Interviewer: The starting design is an antibody Fv against VNG_1115H, a probable S-adenosyl-L-methionine-binding protein from Halobacterium salinarum.

Target: MYATPIGYADTRFETAADAPRQGVETPYAANVQVYESFRGGLVGLEPDDRVVVVWWADDADRDVLAVRDGDRGVFTTRSPARPNPVCITPCELLAVDAADGTLAIRGVDMAHGSPVLDLKPALD

Starting design: VH: QVQLVQSGAEVKKPGASVKVSCKAFGYDFTGFMIHWVRQAPGQGLEWVGWIRTSSGKTRYAQKFQGRVTMTRDTSISTAYMELSRLRSDDTAVYYCARSEPGRSLSGFVYWGQGTMVTVSS VL: DIQMTQSPSSVSASVGDRVTIACQASQSYILGLNWYQQRPGKAPQLLIYKASRLQSGVPSRFSGSGSGTDFTLTINSLQPEDFATYYCQQNNGLPYTFGGGTKLEIK

This is the structural model for those sequences.
């Protein structure tokens, strides 16, 4: 099984340590850049839509199964330190340029350059 | 040829309301957004908000939240902006402008001619 | 809010001169940076969008450059019709915001 990134996040955070723990805590602005072959999937996205950015945490420790000093399993948390560091961040879509593959978003919590795997509409 | 035609100038007293119209010609009105931008005499440009003409969904600059209402009538391809509880510093030319939702990082190509709203005691 | 600081507020120049107008954003990662020309009594006209893209029908003596927070409009070889007020604008974040304007006057 493979996941091909559809693009990357363009954020102010140089490393994962610079990013907030959760994007909802600090609504920082950023962009998602979608690669040319996937831009057809952006048709219908509009300003003020809520989107979920699905991304991969490149710097995560993948050998973690327990957290909080062993009191909980990683699957009871949203920690990116997990066997498959697939992360989900709900964001506000501020602007779209589907032809250029650019989404201006707010509420990010990923390092600059993080691979974006998917975009989904938010389920309230 | 795309054209946005606005209603005529208005003179109002403080505390009143004004409703400016923007009629669209030459394109599919519901396929685009309408923005409102104002300019006080001798001053710069200030974005007021937008309306998505297909759904009627709106977003306003926080400064105007609670005083502005943007609406549209798709049967006559017309957008409206209503500003209530007018003050003298609301005196400005009010412009409508069009944007495409899927190209909202681009600038505004098509503007209405502007509507002068004067608020004087 | 993203503040756009535009400089200078006015400039006097002669026909044939080169003029550069600066615009600085209070936040980085601005991709939707646009430049408008406004003649007295008229609506703004789009010159440049997305920092450097020339709008259709705009003369090639106009150019835009910059990225991140610092942006520039350049007018090469000024013509009589270029004496107007110029505004930068960002549409990357809500609310959309404009620079304070630069009035270009004949010397």
């Amino acid at each position: 099984m493979y996941a091909t990134p559809i693009g990357y996040a363009d954020t102010r955070f140089e490393t994962a340590a610079d990013a907030p723990r959760q994007g909802v805590e600090t609504p920082y602005a950023a962009n998602v850049q979608v690669y040319e072959s996937f831009r057809g999937g952006l048709v219908g996205l509009e300003p003020d839509d809520r989107v979920v950015v699905v991304w991969w945490a490149d710097d995560a420790d993948r050998d973690v199964l327990a957290v909080r000093d062993g009191d909980r399993g990683v699957f009871t948390t949203r920690s990116p330190a997990r066997p498959n560091p697939v992360c989900i961040t709900p964001c506000e879509l501020l602007a779209v340029d589907a032809a250029d593959g650019t989404l201006a978003i707010r509420g990010v919590d990923m390092a600059h350059g993080s691979p974006v795997l998917d975009l989904k509409p938010a389920l309230d | 040829q795309v054209q946005l035609v606005q209603s005529g100038a208005e003179v109002k007293k403080p505390g009143a309301s004004v409703k400016v119209s923007c009629k669209a010609f030459g394109y599919d009105f519901t396929g685009f957004m309408i923005h409102w931008v104002r300019q006080a005499p001798g001053q710069g440009l200030e974005w007021v908000g937008w309306i998505r003409t297909s759904s009627g969904k709106t977003r306003y600059a926080q400064k105007f939240q609670g005083r502005v209402t943007m609406t549209r009538d798709t049967s006559i391809s017309t957008a409206y902006m209503e500003l209530s509880r007018l003050r003298s510093d609301d005196t400005a030319v009010y412009y409508c402008a069009r944007s495409e939702p899927g190209r909202s990082l681009s600038g505004f190509v098509y503007w209405g001619q502007g509507t002068m709203v004067t608020v004087s005691s | 809010d993203i503040q756009m600081t535009q400089s200078p507020s006015s400039v006097s120049a002669s026909v044939g001169d080169r003029v550069t107008i600066a615009c600085q954003a209070s936040q980085s990662y601005i991709l939707g940076l646009n430049w408008y020309q406004q003649r007295p009594g008229k609506a703004p006209q789009l010159l440049i969008y997305k920092a450097s893209r020339l709008q259709s029908g705009v003369p090639s003596r106009f150019s835009g450059s910059g990225s991140g927070t610092d942006f520039t409009l350049t007018i090469n070889s000024l013509q009589p019709e270029d004496f107007a007020t110029y505004y930068c604008q960002q549409n990357n974040g809500l609310p959309y915001t404009f620079g304070g304007g630069t009035k270009l006057e004949i010397k």

How does it sit?

Designer: All structures and outcomes here come from computation, not experiment. Numbering is sequential along each chain, and binder residues are called heavy or light.

Heavy Met33 and Trp50 rest on target Pro47, while heavy Arg52, Lys57 and Arg59 pair with nearby acids. CDR-H3 hydrogen-bonds to the backbone of target Val96 and Ala98. Light Tyr29 lies across target Asp10 to Arg12, and light Lys50 pairs with target Asp97 and Asp100.

Interviewer: What does heavy Met33→Phe do in CDR-H1?

Designer: Predicted binding is reduced. The ring lies against target Glu46 instead of Pro47, and heavy Trp50 and Lys57 lose their packing with target Asp48. The rigid side chain may disturb its neighbours in this setting, so the start remains the working design.

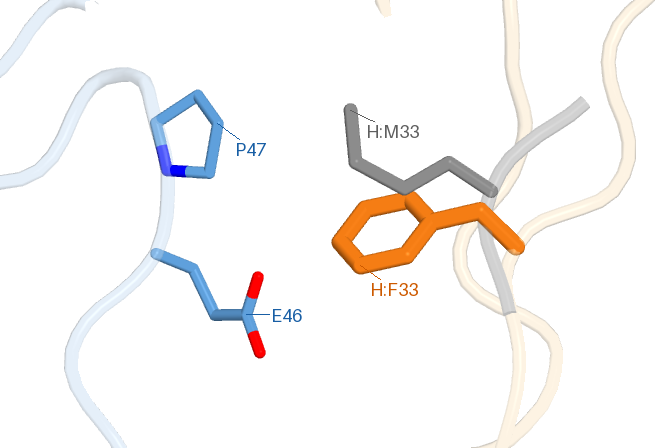
Heavy Met33→Phe beside target Glu46 and Pro47, with the old side chain gray, the new orange and the target blue. The close-ups each come from a single predicted structure, whose polar contacts are dashed; a bond that most other predictions lack is treated as absent in the text.

Interviewer: And heavy Pro101→Ile, in CDR-H3?

Designer: Predicted affinity falls. The proline rests against target Glu46 and may help shape the loop, but the variant cannot be placed reliably, so its contacts are unknown.

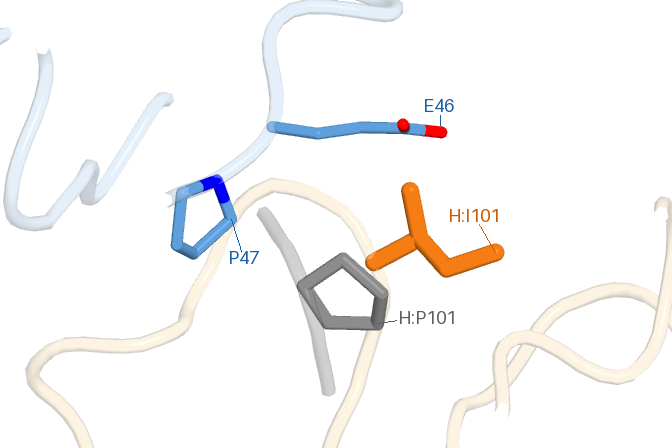
Heavy Pro101→Ile with target Glu46 and Pro47.

Interviewer: What about light Arg53→Ser, in CDR-L2?

Designer: Predicted binding is essentially unchanged. The salt bridge to target Asp100 goes, and serine makes no lasting contact. Light Lys50 also pairs with that acid, which may make the arginine dispensable.

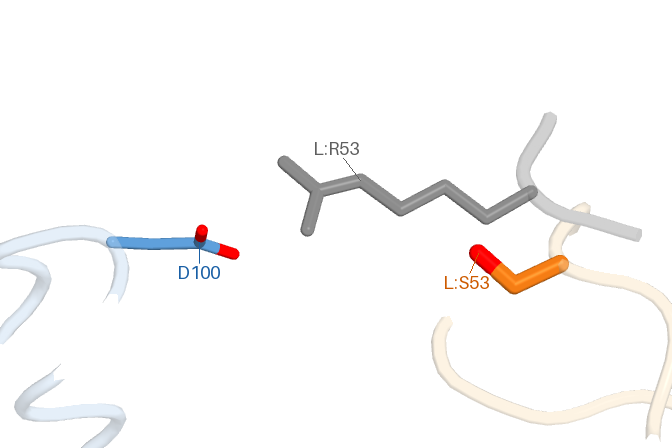
Light Arg53→Ser with target Asp100.

Interviewer: And light Arg53→Asn?

Designer: Predicted affinity again holds level. The same bridge is lost and the binder shifts, pairing heavy Lys57 with target Glu46 and Asp49, and heavy Arg103 with target Asp97. These may compensate. The working design keeps arginine.

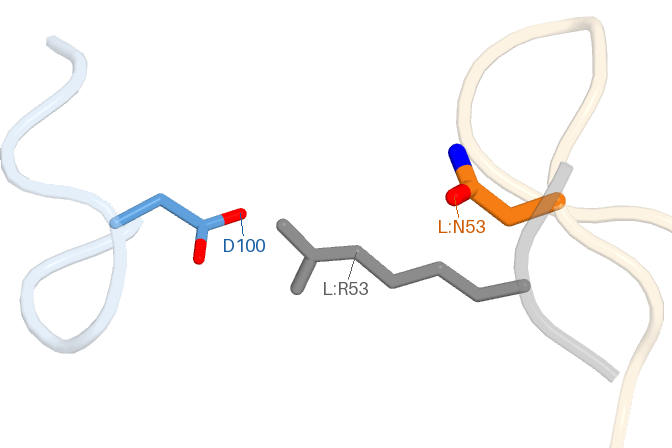
Light Arg53→Asn with target Asp100.

Interviewer: How do heavy Met33→Phe, light Tyr29→Ile and light Arg53→Asn fare together?

Designer: Predicted binding is greatly reduced, with no dependable pose. Isoleucine lacks the ring and hydroxyl that tyrosine presents to the target around Thr11. That is a plausible cause, though this trial cannot separate the substitutions.

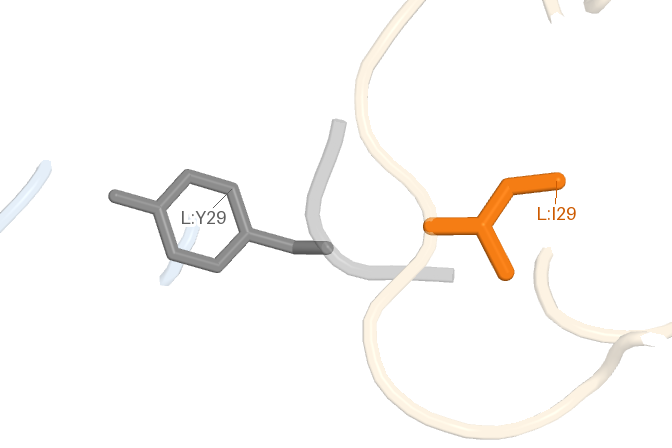
Light Tyr29→Ile, with the old binder overlaid on the new pose.

Interviewer: What of heavy Met33→Phe with light Leu31→Thr and light Asn92→Gln?

Designer: Predicted affinity falls sharply. Beforehand, the leucine touches target Asn31 and Thr102, and the asparagine hydrogen-bonds to target Asn31. The new pose is too uncertain to explain the loss or assign blame.

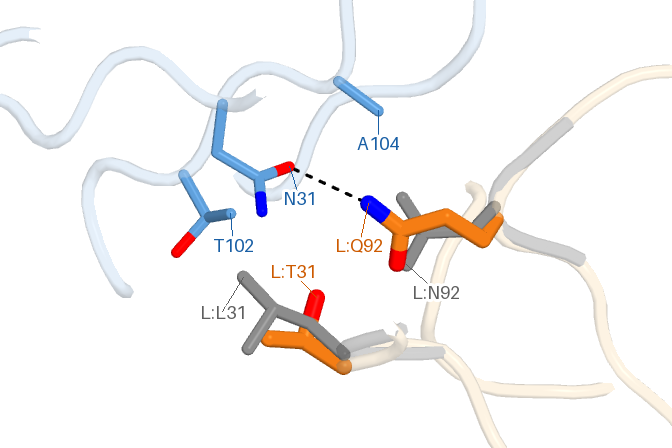
Light Asn92→Gln and Leu31→Thr with target Asn31, Thr102 and Ala104.

Interviewer: What happens with heavy Val109→Ala?

Designer: Predicted binding is much reduced. This valine, at the base of CDR-H3, has no stable target contact, yet the variant finds no reliable pose. Its branched side chain may support the loop from behind.

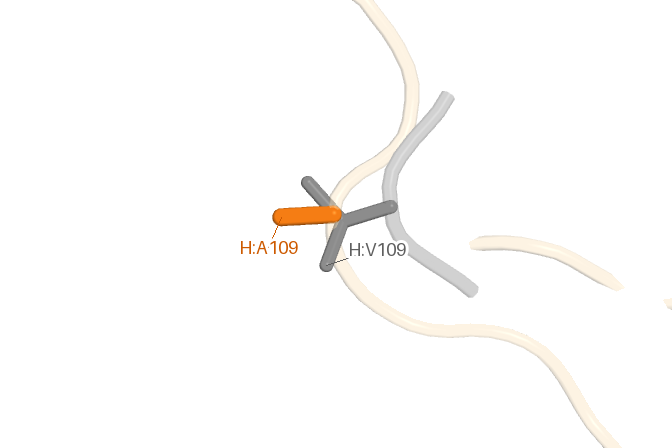
The site of heavy Val109→Ala.

Interviewer: And heavy Met33→Pro, Ser99→Gly and Pro101→Val combined?

Designer: Predicted affinity falls steeply, and the binder's placement becomes uncertain. The residues touching target Pro47 and Glu46 at heavy 33 and 101 are replaced, and every substitution alters backbone freedom. The loops may lose their shape.

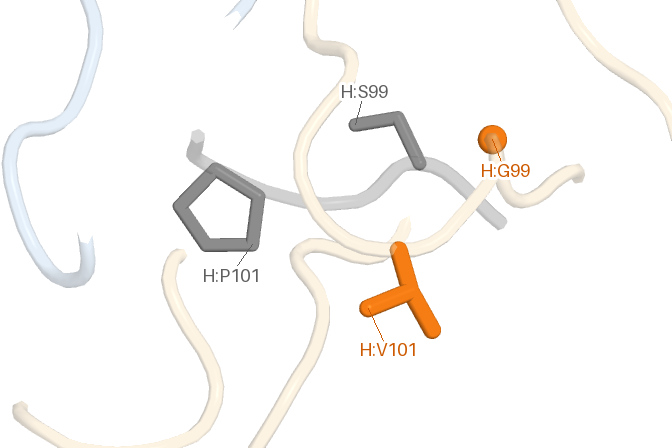
Heavy Pro101→Val and Ser99→Gly, with the old binder overlaid on the new pose.

Interviewer: What does light Tyr29→Ser do alone, in CDR-L1?

Designer: It brings a large fall in predicted affinity, without a trustworthy pose. Serine keeps a hydroxyl but cannot span target Asp10, Thr11 and Arg12, suggesting that the ring's breadth and reach matter. The working design is still the start.

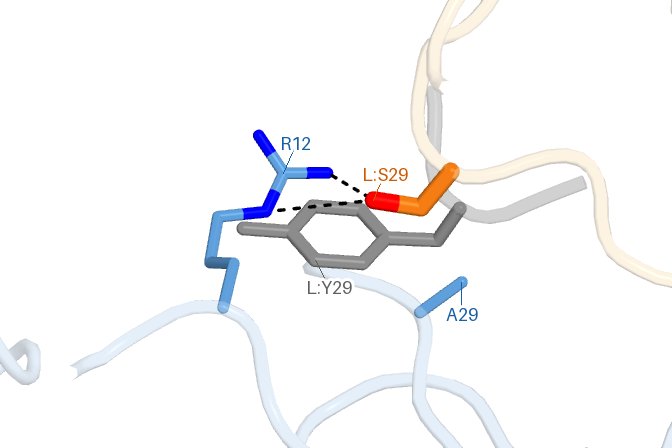
Light Tyr29→Ser with target Arg12 and Ala29, the old binder overlaid on the new pose.

Interviewer: How about heavy Asp28→Thr, heavy Met33→Phe and light Gly93→Ile?

Designer: Predicted binding is improved, and this becomes the working design. Phenylalanine now sits on target Pro47, as methionine does at the start. In CDR-L3, glycine only grazes target Leu94, whereas isoleucine also brushes Ala29 and Arg106. The threonine makes no lasting contact, but removing a negative charge may suit this acidic site.

Elsewhere, light Tyr29 extends onto target Ala29 and Ala30. Heavy Arg59 loses its bridge to target Glu92 but escapes the like charge of target Arg106. No substitution can take sole credit, and phenylalanine by itself lowers predicted affinity.

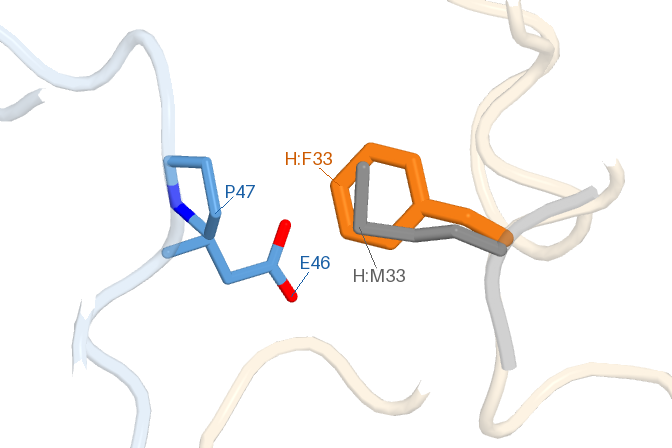
Heavy Met33→Phe with target Glu46 and Pro47.

Interviewer: What does light Asn92→Gln do on that background?

Designer: Predicted affinity rises, and the substitution is kept. In the working design, asparagine only skims target Leu94 and Ala104. Glutamine, longer by a methylene, settles against both. That closer fit seems to outweigh a lost backbone hydrogen bond between heavy Arg103 and target Val96.

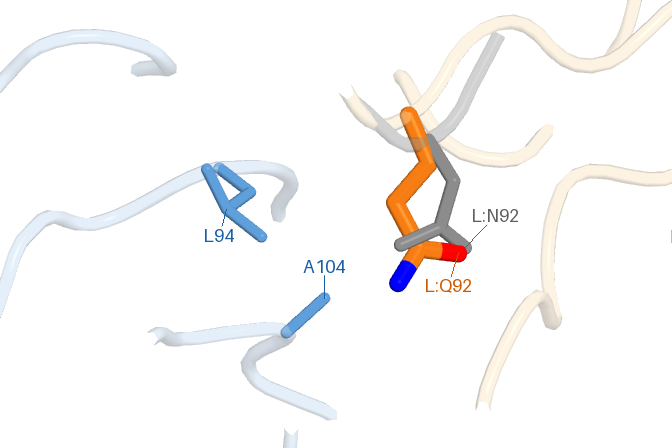
Light Asn92→Gln with target Leu94 and Ala104.

Interviewer: And heavy Thr53→Pro, Ser55→Asp and Ser106→Val?

Designer: Predicted binding is about unchanged, so none is carried forward. These CDR-H2 and CDR-H3 positions have no persistent target contact before or after. Heavy Arg103 gains a salt bridge to target Asp97, while light Tyr29 leaves target Ala30.

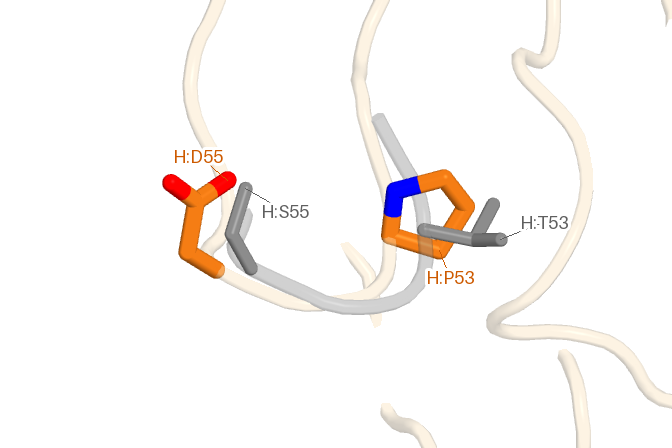
The sites of heavy Thr53→Pro and Ser55→Asp.

Interviewer: What comes of light Gln92→Tyr?

Designer: Predicted binding is severely reduced. Tyrosine keeps target Ala104, reaches Ala29 and hydrogen-bonds to the Ala30 backbone, but gives up Leu94. Heavy Pro101 and Ser104 also lose their hold on target Glu46 and Pro47. The ring may be too bulky to fit without disturbing the wider interface. Glutamine stays.

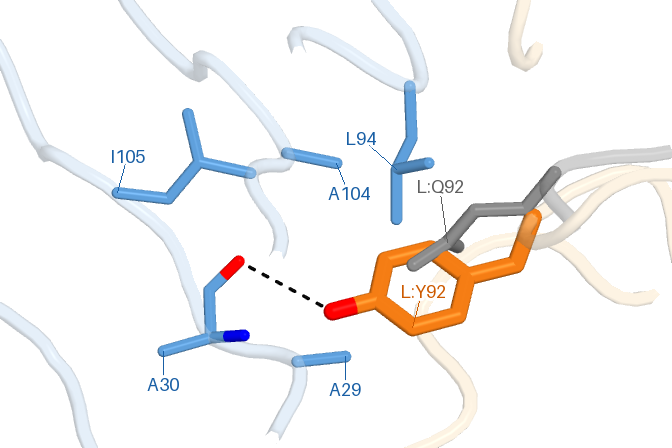
Light Gln92→Tyr with target Ala29, Ala30, Leu94 and Ala104.

Interviewer: What about heavy Ser106→Val by itself?

Designer: Predicted affinity is little changed, and serine stays. Neither residue engages the target steadily. Target Glu46 trades contacts with heavy Arg52 and Pro101 for ones with heavy Phe33 and Gly102, apparently an even exchange.

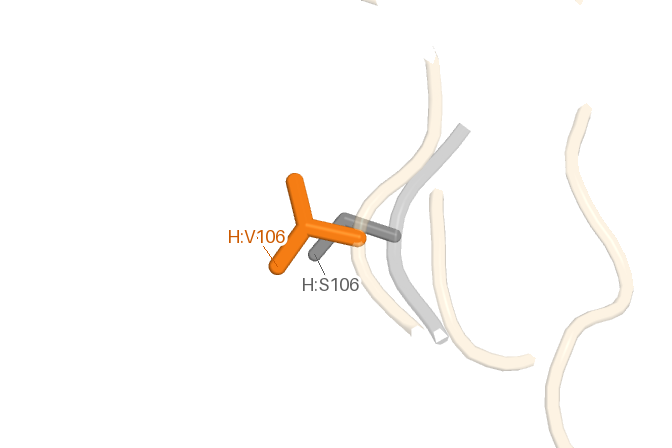
The site of heavy Ser106→Val.

Interviewer: And heavy Gly102→Leu?

Designer: Predicted binding is effectively unchanged. Leucine preserves the backbone hydrogen bond to target Ala98 and adds packing there, and heavy Arg103 regains its bond to target Val96. The contacts do not explain why this brings no benefit. Glycine remains.

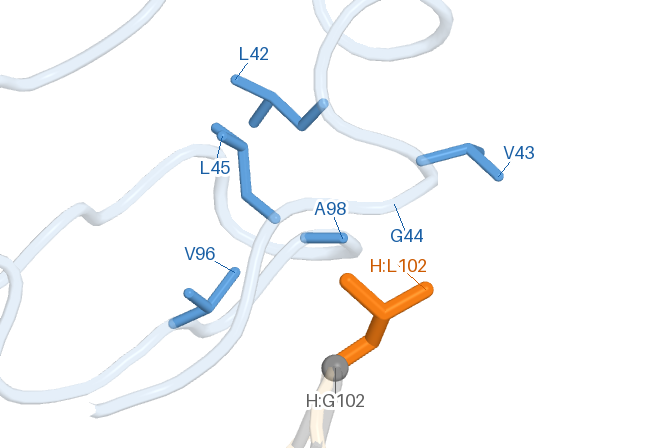
Heavy Gly102→Leu with target Leu42 to Leu45, Val96 and Ala98.

Interviewer: How does light Leu31→Thr fare, in CDR-L1?

Designer: Predicted affinity rises slightly, and threonine joins the working design. Leucine simply leans on target Asn31, whereas threonine hydrogen-bonds to it, which probably suits the polar amide better. Heavy Leu105 also gains packing against target Val96 and Asp97.

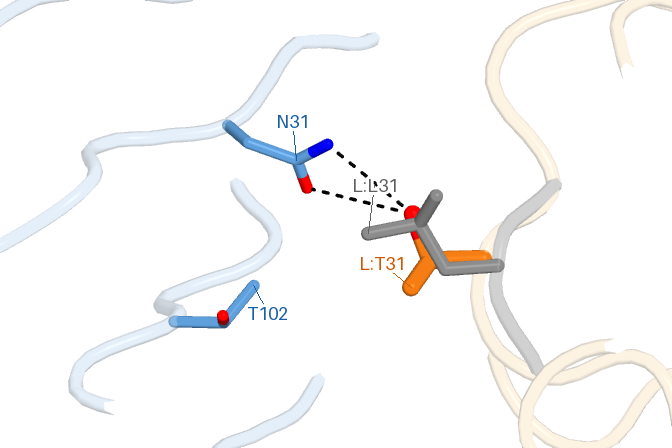
Light Leu31→Thr with target Asn31 and Thr102.

Interviewer: Which design is best overall?

Designer: The one carrying heavy Asp28→Thr and Met33→Phe with light Leu31→Thr, Asn92→Gln and Gly93→Ile. Its predicted binding is greatly improved over the start, and its interface is modelled with confidence.

Final design: VH: QVQLVQSGAEVKKPGASVKVSCKAFGYTFTGFFIHWVRQAPGQGLEWVGWIRTSSGKTRYAQKFQGRVTMTRDTSISTAYMELSRLRSDDTAVYYCARSEPGRSLSGFVYWGQGTMVTVSS VL: DIQMTQSPSSVSASVGDRVTIACQASQSYITGLNWYQQRPGKAPQLLIYKASRLQSGVPSRFSGSGSGTDFTLTINSLQPEDFATYYCQQNQILPYTFGGGTKLEIK

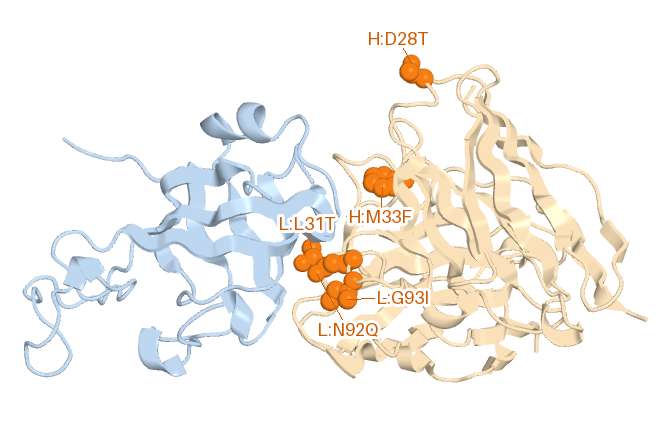
The whole final complex, target pale blue and binder pale orange, with side chains that differ from the start as orange spheres.

Interviewer: So what does this target want from a binder?

Designer: The predictions favor positive side chains facing its acids: heavy Arg52, Lys57 and Arg59 at target Glu46 and Asp48, and light Lys50 at target Asp97 and Asp100. They favor hydrophobic cover from heavy 33 on target Pro47 and from heavy Leu105 along the target strand around Val96, with CDR-H3 bonding backbone to backbone. On the light chain, they favor tyrosine at 29, a small hydrogen-bonding residue at 31, and glutamine's reach at 92.

They argue against shrinking light Tyr29, putting tyrosine at light 92, or disturbing heavy Pro101 and Val109. Context matters too: heavy Phe33 with light Thr31 and Gln92 sharply reduces predicted binding on the starting design, yet belongs to the best one alongside heavy Thr28 and light Ile93.